Client: A tryptophan sits on a helix in this site on a molybdate transport system regulatory protein from Bacteroidota. What does a nanobody need to bind around it?

The target: MKKSTVKLKSKLWIEINGIKCFGPGPCTLLELIEETGSISQAAKKMNMSYKKAWEIVSRLNDVTGHQFVLSNTGGEHGGGSHISDKAKEMIRNYQHLQERLQGFLEREEGFIDI

The starting nanobody: EVQLQESGGGLVQAGGSLRLSCAASGRGFSTYDMGWFRQAPGKEREFVAEINRDGGSTYYADSVKGRFTISRDNAKNTVYLQMNSLKPEDTAVYYCAAMNLRPPSSMYWGQGTQVTVSS

Folding the sequences together gives this model.
């Protein structure tokens, strides 16, 4: 007779002034923008339209008053887009909270006894 | 605020070339990243190409990479799209866009120019 395996799942997002602006999607998008140097390439990797990717970034910038994505003025290797220190901080903080939340949920899985 | 006007569209046979221009009026052209988008009948507007504000980086949709080249001349407040090896599937209205993510974020569009590629 097989034992039941219980896994607790969650979805964490951040609202600022009542506006949902950060979560798994925006977090991944920002990481891909840093990796690729381009909103369009990041959107492609996520199978997301350019319009949607641009809207995600613009919402973050507008709601927070900070630029999360910066356009380089270029250099020897050309410019492109990269993420700001504020964006890197948000990613770190979000991922840390996700890890803590997952750890709590794993400790509580025995609460659901099926 | 910036206003954008595209030109250079038209009818061309497959394999041919066209050069689109987008003239900007208003202030601060050099503070905008610029892009070209296109919309075929019954389809959503899709990304074609993007160039950063200083011209240092360019990005292309896979469907046009190697055939299209975006460029800009900040002294003339103009962005260009050189379209080579045109195919019937490139038929669309082509739109120029000016984009700035400094809050409040802004995206301005031109009126569009028709490109038709015949077999």

Consultant: That is the target's W54, which meets the binder's CDR3, while CDR2 lies against a glycine-rich target loop. The structures and binding effects here are a prediction model's plausible guesses, and none is measured. Numbering is sequential along each chain, with no antibody scheme. Mutated residues are always the binder's, and the partners they touch are the target's. Each step starts from the best design so far, the template.

Client: Step 1 is N52→F and S57→K. Both old residues hydrogen-bond to the backbone of G80, and S57 also to that of G79.

Consultant: Predicted binding is improved, and this becomes the template. F52 rests against S38, S71, G80 and S81, and K57 along G79 and G80. Glycines leave backbone exposed, which larger side chains may cover better.

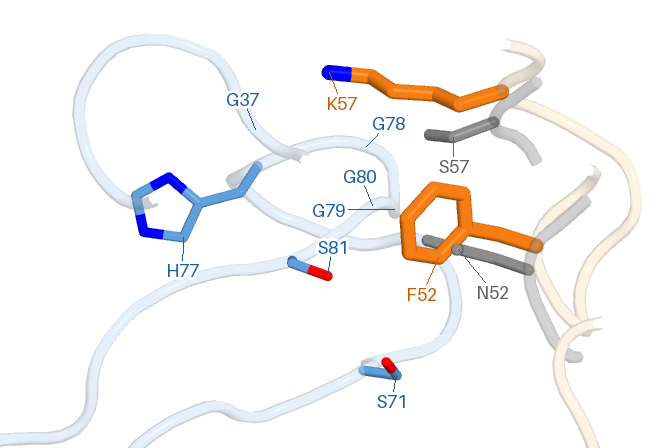
N52→F and S57→K near target S71, G79 and G80, with old side chains gray, new ones orange and target residues blue. In every panel, a dashed line is a polar contact in that particular model; the description keeps to bonds found in a majority of the models.

Client: What about D54→E with Y59→G? D54 touches T73 and bonds to G74's backbone; Y59 touches S38 and Q41 and bonds to T36's backbone.

Consultant: Predicted affinity decreases, so the template stays. E54 keeps only T73, and G59 has no lasting partner. Either loss could be responsible.

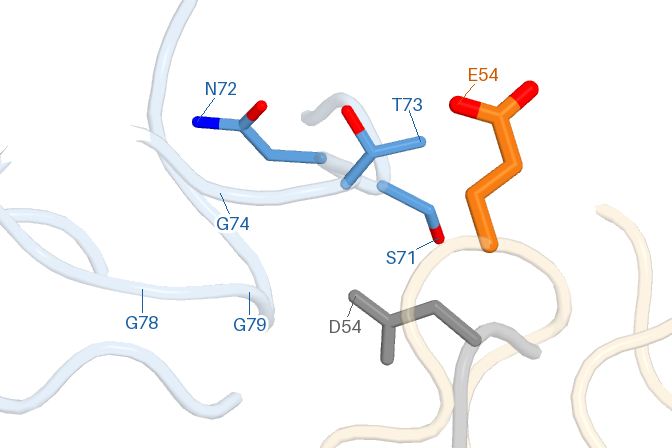
D54→E beside target T73 and G74.

Client: Step 3 pairs Y59→P with L101→F. L101 nestles among W54, V57, S58 and V69, its backbone bonded to N61.

Consultant: Predicted binding is greatly reduced, and the binder cannot be placed reliably. Proline may distort the backbone, or phenylalanine may crowd the helix.

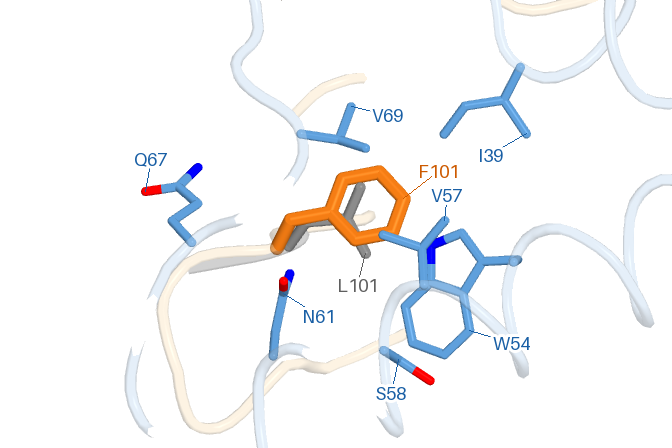
L101→F among target W54, V57 and V69.

Client: And D33→V with P103→A? D33 hydrogen-bonds to S71, while P103 meets N61 and Q67.

Consultant: Predicted affinity decreases sharply. Valine cannot make that side-chain bond, but with no trustworthy complex the cause stays open.

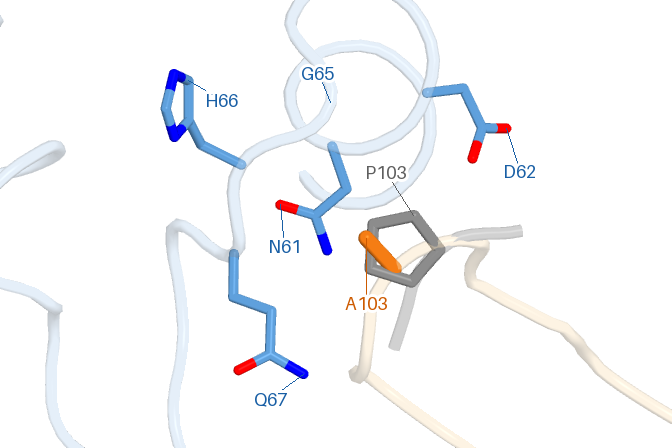
P103→A near target N61 and Q67.

Client: Step 5 combines Y59→V, P103→L, S105→M and S106→K. Y59 and P103 sit as before. S105 touches W54 and S58 and bonds to the target's D62; S106 grazes W54.

Consultant: Predicted affinity increases, and all four are carried forward. M105 lies across W54, V57 and S58, and L103 adds H66. V59 keeps only Q41, and K106 remains peripheral. Elsewhere, the binder's R53, D54 and K57 gain bonds to target backbone, though D54 loses its earlier one. Fuller nonpolar coverage of the helix may help, but no single mutation can take the credit.

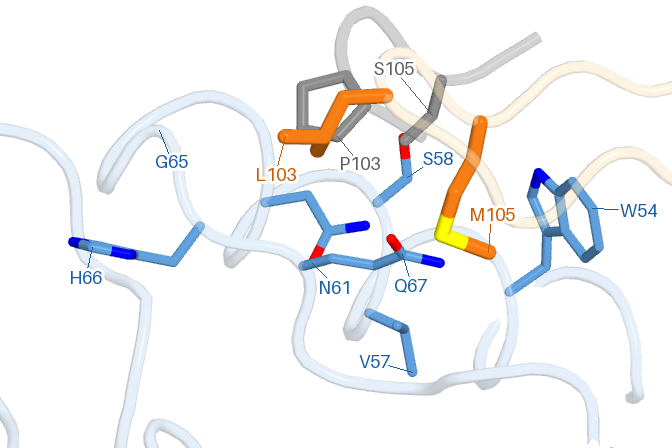
S105→M and P103→L along target W54, V57, N61 and H66.

Client: Next come D33→T, F52→Y, R53→L and L103→W. D33 now just brushes S71, F52 touches S38 and G80, R53 bonds to N72's backbone, and L103 meets N61, H66 and Q67.

Consultant: Predicted binding is much reduced. Y52 bonds to S81 and W103 to the target's D62, but L53 loses the N72 bond and W103 leaves H66 and Q67. The new hydrogen bonds apparently do not compensate.

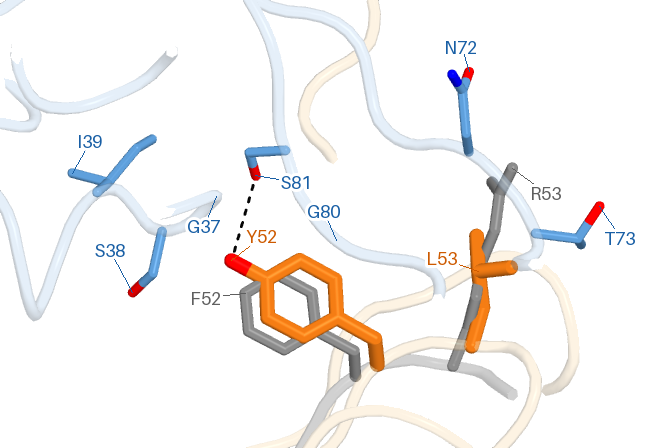
F52→Y and R53→L near target N72, G80 and S81.

Client: Step 7 is F52→K, R53→Y, K57→L and K106→A. Beyond the contacts already described, K57 covers G37, G79 and G80 and bonds to Q41 and T36's backbone.

Consultant: There is a large decrease in predicted affinity. Y53 keeps the N72 bond and K52 finds S81, but K52 leaves S38 and L57 retains only G37. Poorer coverage of the glycine-rich loop is a possible cause.

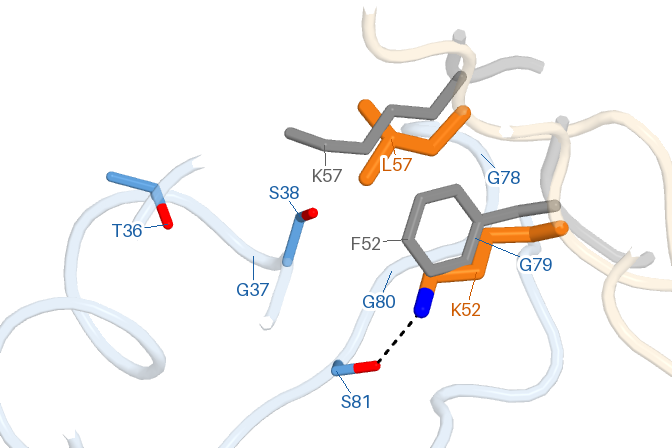
K57→L and F52→K near target G37, G80 and S81.

Client: How do L103→K and M107→F fare? L103 lies against N61, H66 and Q67, and M107 against Y50 and W54.

Consultant: Predicted binding is strongly reduced, with no dependable placement. A charge at 103 or a rigid ring at 107 might fit poorly.

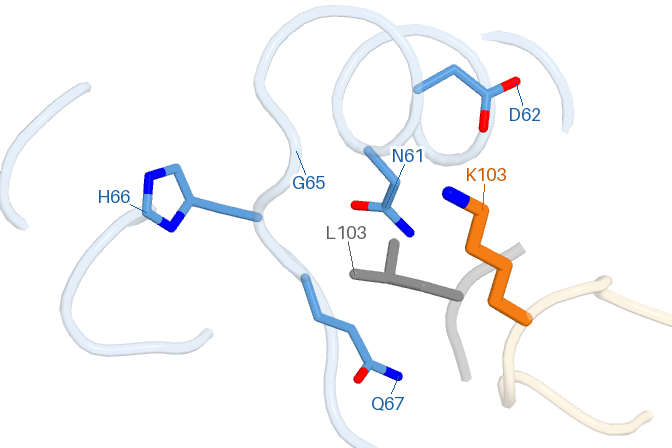
L103→K beside target N61, H66 and Q67.

Client: Step 9 brings F52→H, K57→E, M105→I and K106→V. F52 and K57 share G80, M105 spans W54, V57 and S58, and K106 skims W54.

Consultant: Predicted affinity decreases steeply. The complex is too uncertain to read, so the charge reversal at 57 is only one suspect.

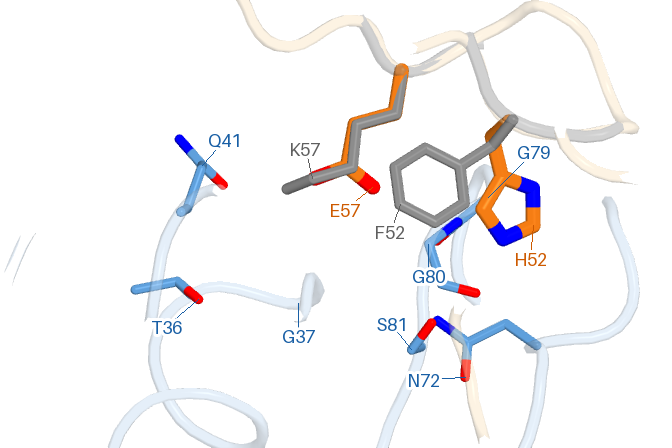
K57→E and F52→H laid onto the template's pose, near target T36, Q41 and G80.

Client: What of G56→S, K57→R, R102→F and L103→I? G56 has no regular partner, R102 grazes Q67, and K57 and L103 sit as before.

Consultant: Predicted binding is greatly reduced. I103 keeps leucine's partners, and S56 and F102 hardly reach the target. R57 retains only the T36 bond, while the binder's R53 shifts from N72 to S71 and T73. This CDR2 rearrangement may be the cost.

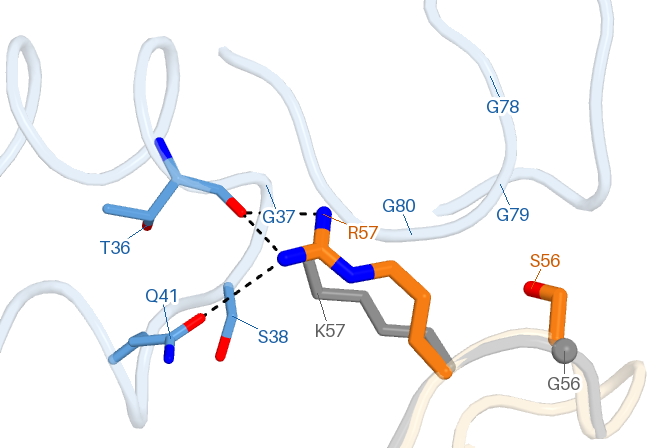
K57→R and G56→S near target T36, Q41 and G79.

Client: Step 11 is D54→V and V59→N. D54 touches G74 and bonds to G79's backbone; V59 touches Q41.

Consultant: Predicted binding is improved, giving a new template. V54 sits against T73 and G79, and N59 keeps Q41 while hydrogen-bonding to S38. The binder's R53 adds bonds to S71, although K57 leaves T36 and G37. A compact nonpolar group may suit the loop, and a short amide the polar patch.

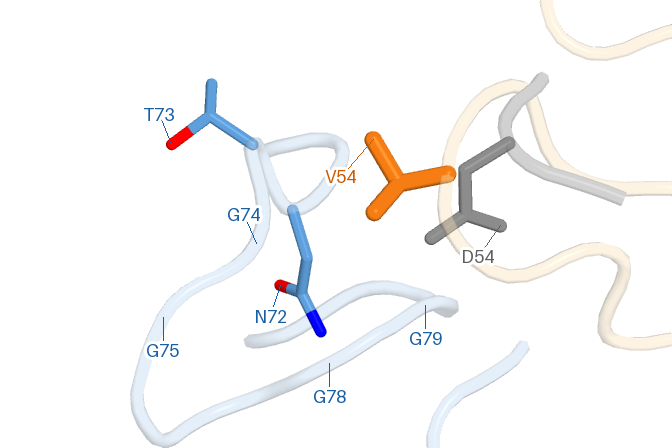
D54→V beside target T73, G74 and G79.

Client: Then R53→E and N59→Y? R53 bonds to S71 and N72, and N59 engages S38 and Q41.

Consultant: That pair decreases predicted affinity. Y59 contacts G37, S38 and Q41, but E53 has no stable partner. Glutamate cannot donate hydrogen bonds as arginine does, which probably contributes.

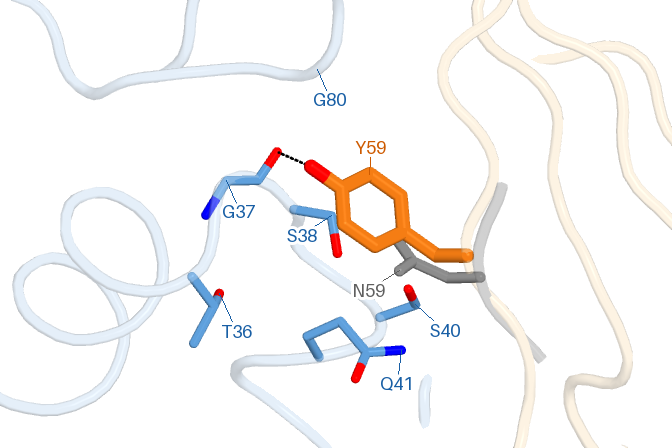
N59→Y near target G37, S38 and Q41.

Client: Step 13 joins N59→Y to M105→V, K106→W and M107→D. Both methionines lean on W54, M105 now also reaches N61, and K106 is still marginal.

Consultant: Predicted binding is severely reduced, and no reliable arrangement emerges. Shortening one methionine and swapping the other for a charge plausibly uncovers the target's aromatic patch.

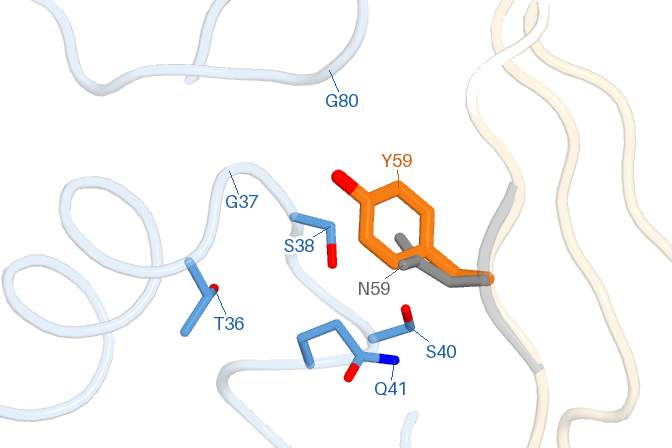
N59→Y laid onto the template's pose, near target S38 and Q41.

Client: And V54→D with L103→P, both starting residues? V54 touches T73 and G79; L103 touches N61, H66 and Q67.

Consultant: Predicted affinity decreases. D54 touches only G74, P103 misses H66, and the binder's M105 loses N61. This suggests that valine, leucine or both provide useful packing.

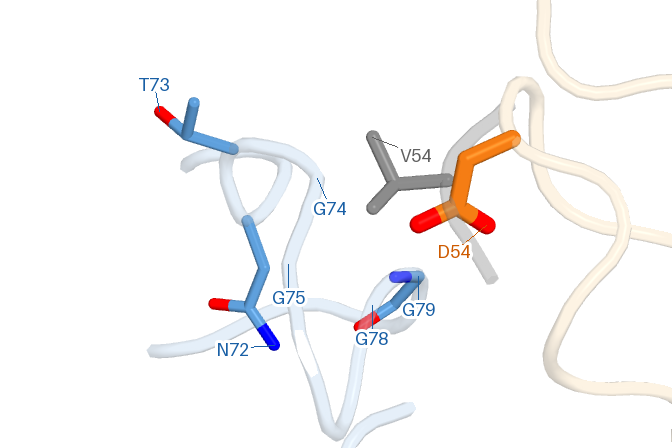
V54→D beside target T73, G74 and G79.

Client: Step 15 is F52→H and L101→Y. F52 covers S38 and G80. L101 now meets W54 and S71, its backbone bonded to Q67.

Consultant: Together they reduce predicted binding. Y101 adds I39 and V69, but H52 loses S38 and the binder's M105 leaves N61. The smaller, more polar ring at 52 may cover less, or tyrosine may nudge CDR3.

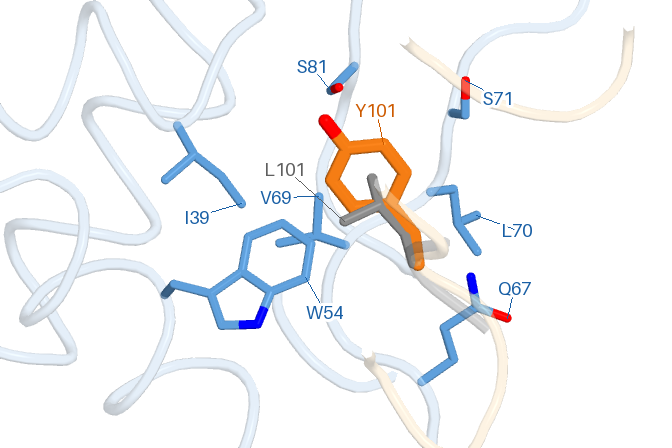
L101→Y among target I39, W54, V69 and S71.

Client: What happens with R53→Y, L101→Y, R102→N and L103→T? R53 holds S71 and N72, L101 meets W54 and S71, R102 skims Q67, and L103 spans N61, H66 and Q67.

Consultant: Predicted affinity decreases. Y101 adds I39 and N102 stays peripheral. T103 bonds to N61 but gives up H66 and Q67, and Y53 disengages. Those losses probably outweigh the gains.

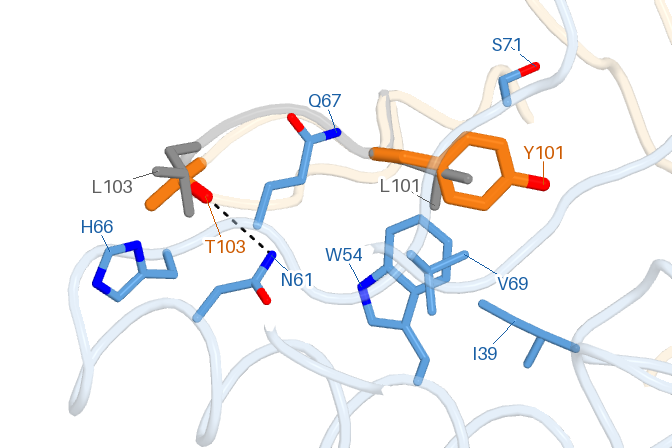
L101→Y and L103→T near target W54, N61 and Q67.

Client: Which design comes out best overall?

Consultant: The template from step 11: EVQLQESGGGLVQAGGSLRLSCAASGRGFSTYDMGWFRQAPGKEREFVAEIFRVGGKTNYADSVKGRFTISRDNAKNTVYLQMNSLKPEDTAVYYCAAMNLRLPMKMYWGQGTQVTVSS

Relative to the start it carries N52→F, D54→V, S57→K, Y59→N, P103→L, S105→M and S106→K. Its predicted binding is greatly improved, and its interface is modelled with confidence.

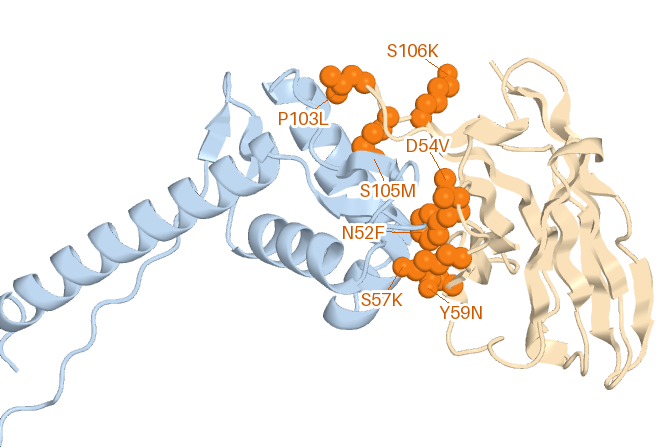
The whole final complex, with the target pale blue, the binder pale orange and side chains that differ from the start as orange spheres.

Client: So what does this target want from a binder?

Consultant: The predictions favor nonpolar cover over the target's Y50, W54 and the helix beyond. The binder's M99, L101, M105 and M107 surround W54, framework F37 and F47 meet Y50, and L103 reaches N61, H66 and Q67.

In CDR2 they favor phenylalanine at 52, valine at 54 and lysine at 57 against the glycine-rich loop, with hydrogen bonds from R53 to S71 and N72 and from N59 to S38. The binder's D33 and E50 bond to S71 and S40 respectively, and its D62 forms a salt bridge with K44.

They disfavor designs with aromatic rings at 101, polar residues at 103, acids at 53, 57 or 107, or a replacement for F52, even when new contacts appear. Every step changes several residues, so each preference is an inference from combinations.